Target, a bacterial dTDP-4-dehydrorhamnose 3,5-epimerase: MRIIQTNIEGLFVFENLPNFSDLRGRLFKPFSYSFFVENEDINTQIKEVWFTFSHQGVIRGMHLQIGEFACEKIVSVIQGGVQDVVLDLRKDSKTFKEVFEVTLNENENAIYIPKGCAHGYKVLRDYTITMYMATDIHSNDNDVGVKWDSFGYDWGIKNPILSTKDESLPSLEEFLKRYKI

Starting design, a 70-residue minibinder: LSLDGVEAAPINSEEQMEIIMEIAREMARAWRAGEIKEPYLQEVRRGDRRFKALIEVDPPGNELRIRLLP

The site centred on an exposed target strand running from K47 to S54. Strand 3 of the binder paired with it, with backbone hydrogen bonds from N62, L64 and I66 to target F53, F51 and V49. Binder helix 1 covered the neighbouring hydrophobic surface, including target F51, F53, I78 and M131. All structures here were predicted, and every outcome was computed from their interfaces rather than measured.

The first variant, G61E/R65Y, ranked level with the starting design, which was kept. E61 formed a hydrogen bond through its backbone to target R60, and Y65 reached target E48 and H138 as well as W50. Binder W31, however, lost contact with target H55 and Y127, so gains and losses may have cancelled.

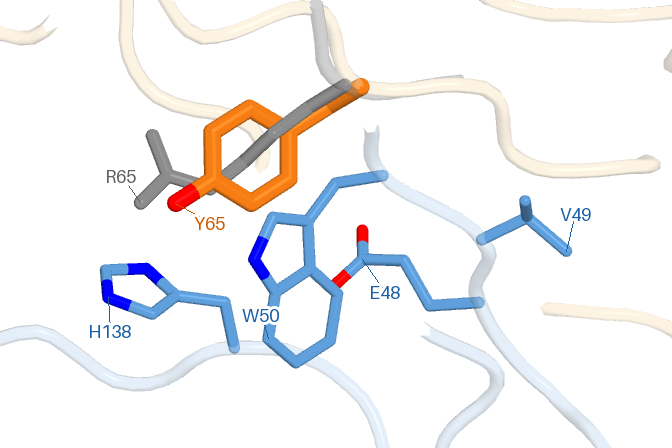
R65Y near target E48, V49, W50 and H138, with the old side chain in gray, the new one in orange and target residues in blue. These views use one predicted model apiece and draw its polar contacts as dashes; the text counts only contacts that most of the models share.

S13H/E63S/L64F scored below the starting design. H13 met target Y33, and S63 still touched target T52. F64 kept its backbone bond to target F51 but, unlike leucine, packed only against F53. The binder shifted, and its loop residue I11 came away from target I46. The bulkier ring may have fitted poorly, although its effect was not isolated.

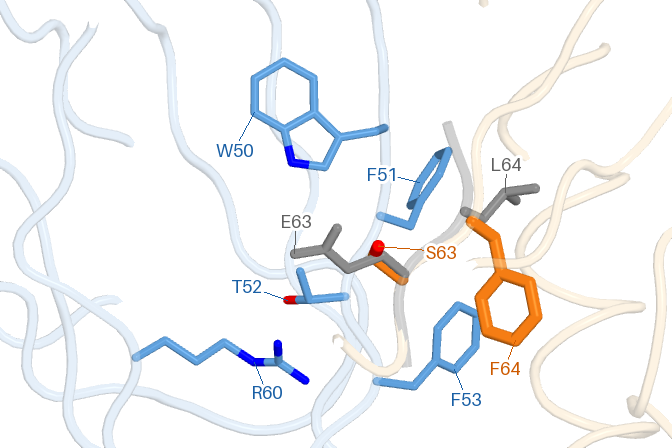
L64F and E63S beside target W50, F51, T52 and F53.

With E7D/L64E, predicted binding was weaker, and the binder could not be placed reliably. E7 had made no consistent target contact, whereas L64 had rested against target F51 and F53. The cost of burying a carboxylate between aromatic rings was the likelier explanation.

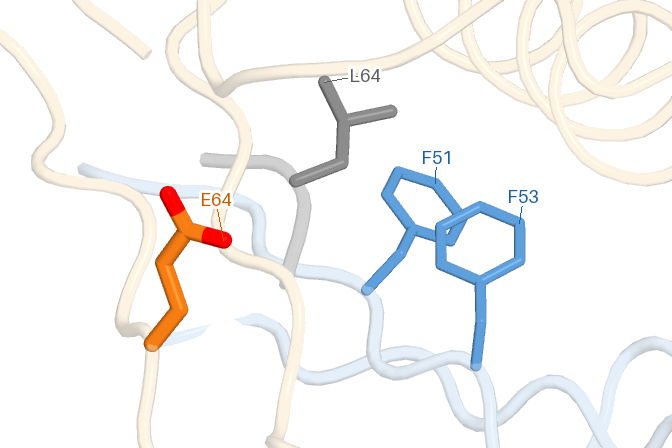
L64E near target F51 and F53, with the variant superimposed on the earlier pose.

R65Q/I66T also brought a predicted loss and an uncertain pose. Binder R65 had lain against target W50, and I66 against target F51. Glutamine offers a tryptophan ring no positive charge, and threonine is smaller and more polar than isoleucine, so either could have contributed.

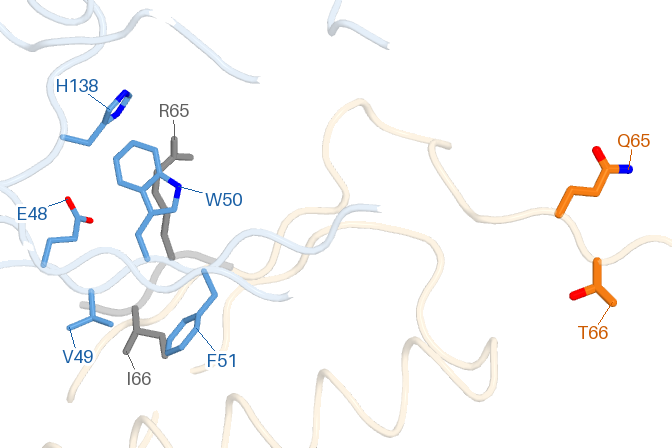
R65Q and I66T near target E48, W50 and F51, with the variant superimposed on the earlier pose.

E14W/W31V/I66W ranked far worse, with no dependable binding mode. It removed the salt bridge from binder E14 to target K29, shrank the ring that had spanned target F53, S54, H55 and Y127, and put a bulky residue on the pairing strand. Their separate costs were unknown.

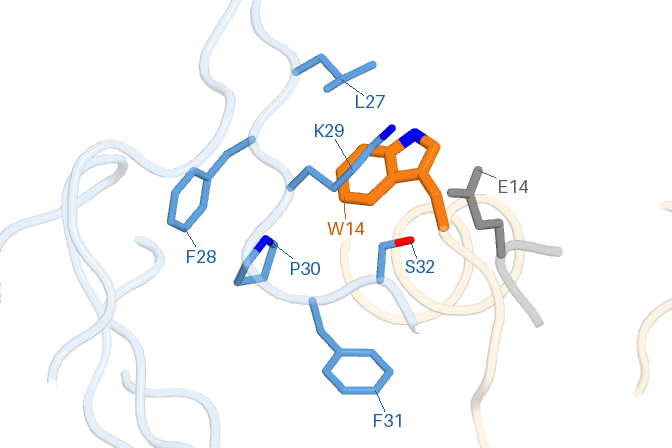
E14W near target F28, K29, P30 and F31.

A8P/I20S/L64M left the ranking essentially unchanged and was not adopted. P8 touched target E48, while S20 kept contact with target F51 but not V49. The binder moved, and the backbone bond at position 64 switched from target F51 to F53. Flexible, hydrophobic methionine may have accommodated this altered pairing.

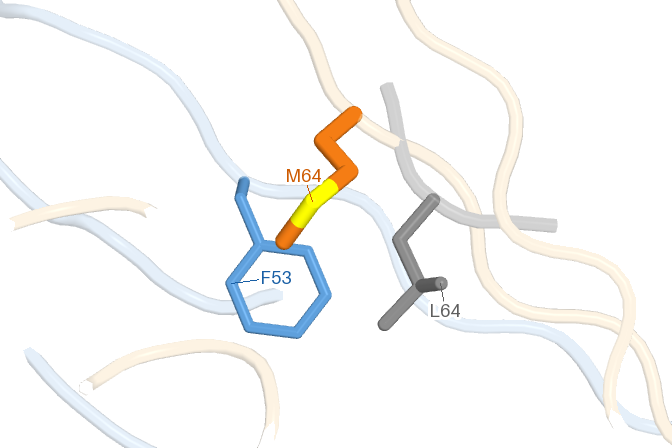
L64M beside target F53, with the old binder superimposed on the new pose.

For W31Y/R32L, predicted binding was again about the same, and the starting design stayed. Both new helix residues packed against target F53, giving up target Y127 and, at position 31, S54 and H55. New contacts from binder E14 and A28 perhaps offset these losses and reduced packing on target F51.

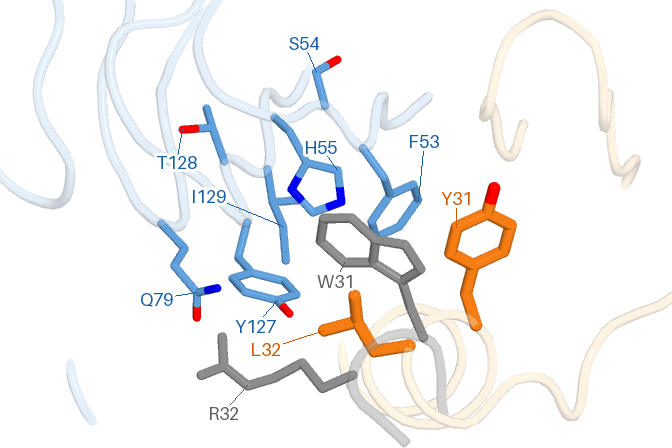
W31Y and R32L near target F53, S54, H55 and Y127.

A9S/R25A ranked better and became the best design so far. Loop residue 9 only grazed the target before and after. Binder R25 had brushed target R24 and R26, while A25 made no regular contact. Removing a positive charge near those arginines may have relieved repulsion, and alanine suits a helix. Elsewhere, binder W31 gained packing on target F51 and T52, though other helix contacts were lost.

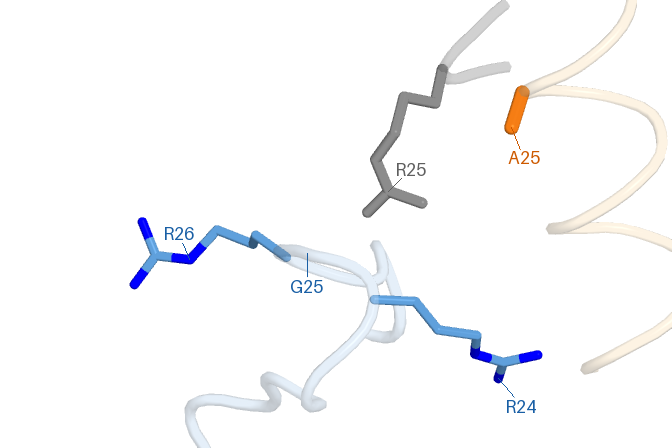
R25A near target R24, G25 and R26.

On this new background, S13K/R32Q/L64F produced a large predicted loss and no trustworthy pose. S13 had been marginal to the interface, but R32 had packed against target F53 and L64 against target F51. Both variants carrying F64 had fared poorly, suggesting a poor fit, though each included other mutations.

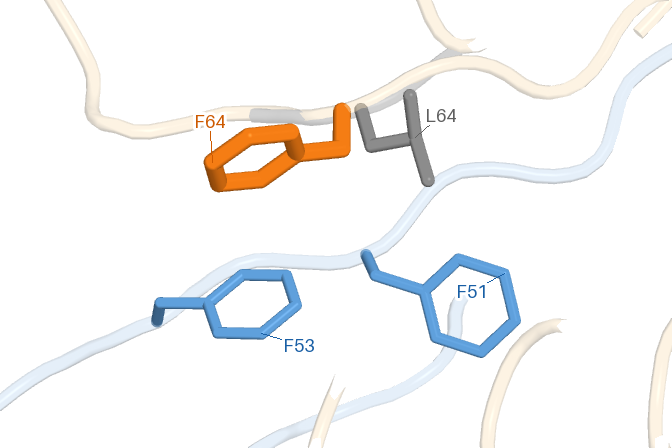
L64F beside target F51 and F53.

N12D/E26D scored below the best design so far. Binder N12 had packed against target Y33 and made a backbone hydrogen bond to it, whereas D12 scarcely reached it. Position 26 stayed clear of the target, but aspartate is a poorer helix former than glutamate and may have carried its own cost.

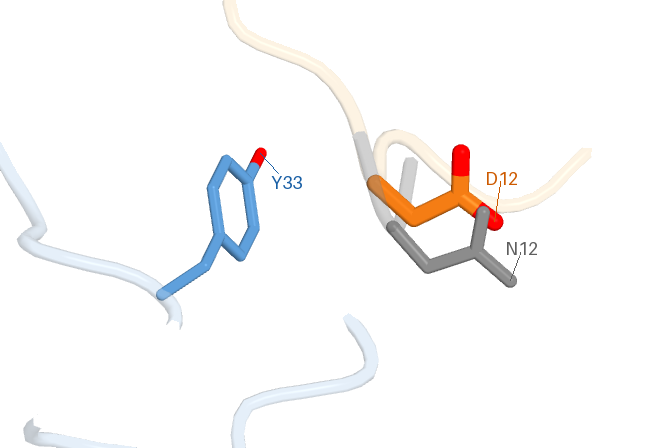
N12D beside target Y33.

N12D/Q16E/N62L gave a large predicted gain and was carried forward. D12 again gave up the bond to target Y33, and position 16 had no consistent contact either way. L62 kept the backbone bond to target F53 and added packing against its ring. The pose shifted, restoring contacts of binder M17 with target M131 and binder I20 with target F51. Leucine beside the aromatic ring was the most plausible cause, but was not tested alone. Evidently D12 did not preclude a gain.

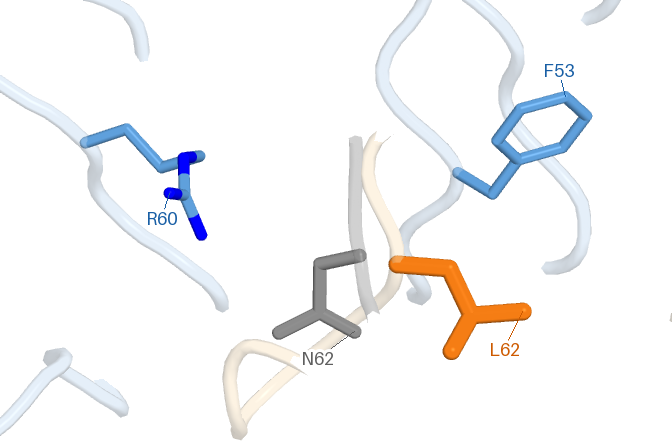
N62L near target F53 and R60.

P60V/L62M/L64S fell far below this new best design. V60 still touched target V58, I161, L162 and S163, and M62 still packed on target F53. S64 retained its backbone bond but lost packing on target F51, and binder D58 lost its salt bridge to target R60. Lost hydrophobic cover and a less rigid loop were both possible causes.

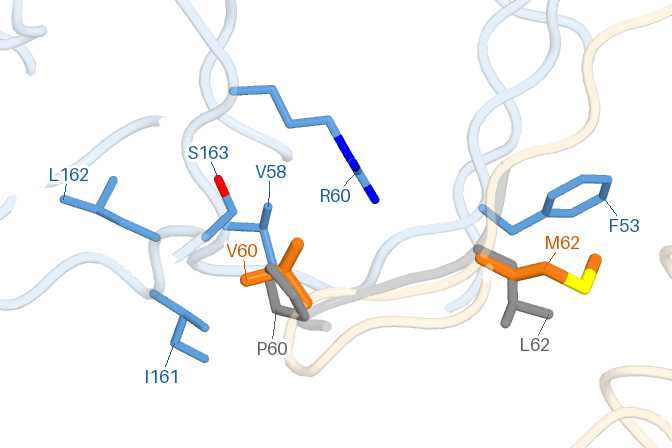
P60V and L62M near target F53, V58, I161, L162 and S163.

D12S/M27A/A28G made no appreciable difference to the ranking and was set aside. A27 still reached target F53, G28 remained at the fringe of target F53 and I129, and position 12 lost only a glancing contact. These side chains seemed to contribute little.

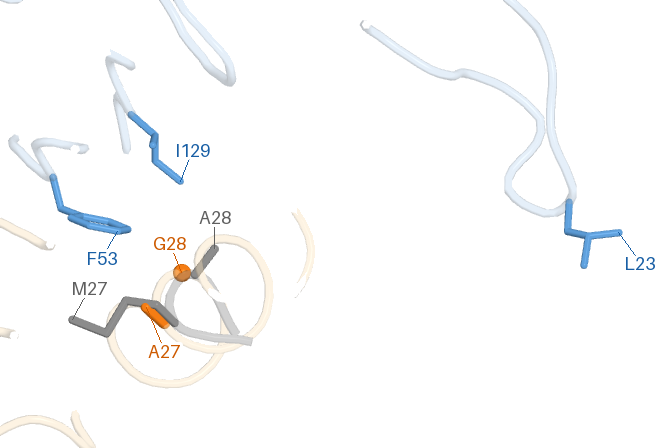
A28G and M27A near target L23, F53 and I129.

Predicted binding weakened with D12N/L62A. The restored N12 did not recover its bond to target Y33. A62 kept both the backbone bond and contact with target F53, but nearby binder P60 lost target L162 and S163. Leucine's larger surface may have helped seat this end of the binder.

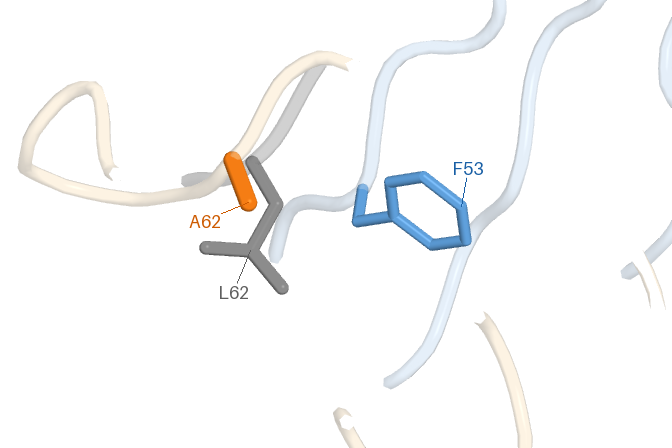
L62A beside target F53.

A28F/P60M ranked far worse than the best design so far. F28 reached target F51 and I78, but the binder shifted, and M60 lost all of proline's contacts with target V58 and I161 to S163. The added ring may have displaced the helix, or losing proline may have reshaped the loop.

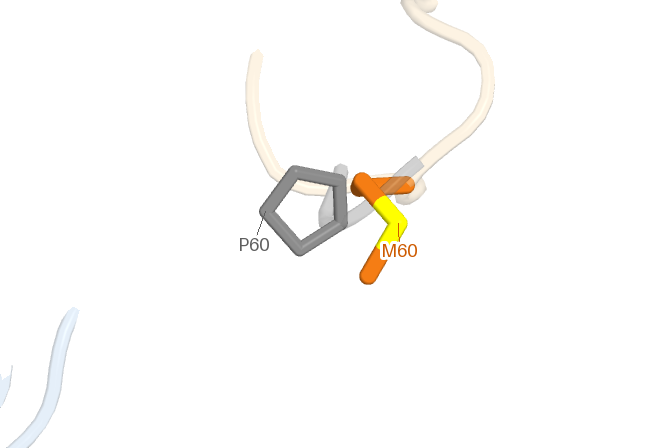
P60M, with the old binder superimposed on the new pose and no target residue close enough to be drawn.

The best design overall carried A9S/N12D/Q16E/R25A/N62L. It ranked far better than the start and had a confidently predicted interface.

Final design: LSLDGVEASPIDSEEEMEIIMEIAAEMARAWRAGEIKEPYLQEVRRGDRRFKALIEVDPPGLELRIRLLP

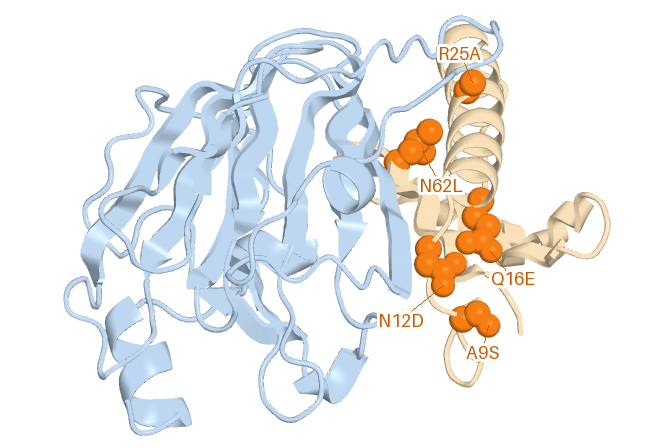
The final complex, with the target in pale blue, the binder in pale orange and side chains that differ from the start as orange spheres.

Overall, the predictions favored a binder strand paired with target V49, F51 and F53, carrying hydrophobic side chains of moderate size: leucine at 62, leucine or possibly methionine at 64, and isoleucine at 66. Binder R65 and R67 complemented target E48, while P60 fitted against target V58 and I161 to S163, with D58 pairing with target R60. On the helix, M17, I20, M21 and A24 covered the patch around target F51 and M131, and an aromatic residue at 31 covered target F53. Although most mutations were tested only in combination, the predictions argued against charged, polar or aromatic residues at binder position 64, polar or bulky ones at 66, a large residue at 28, replacing P60, and a positive charge facing target R24 and R26.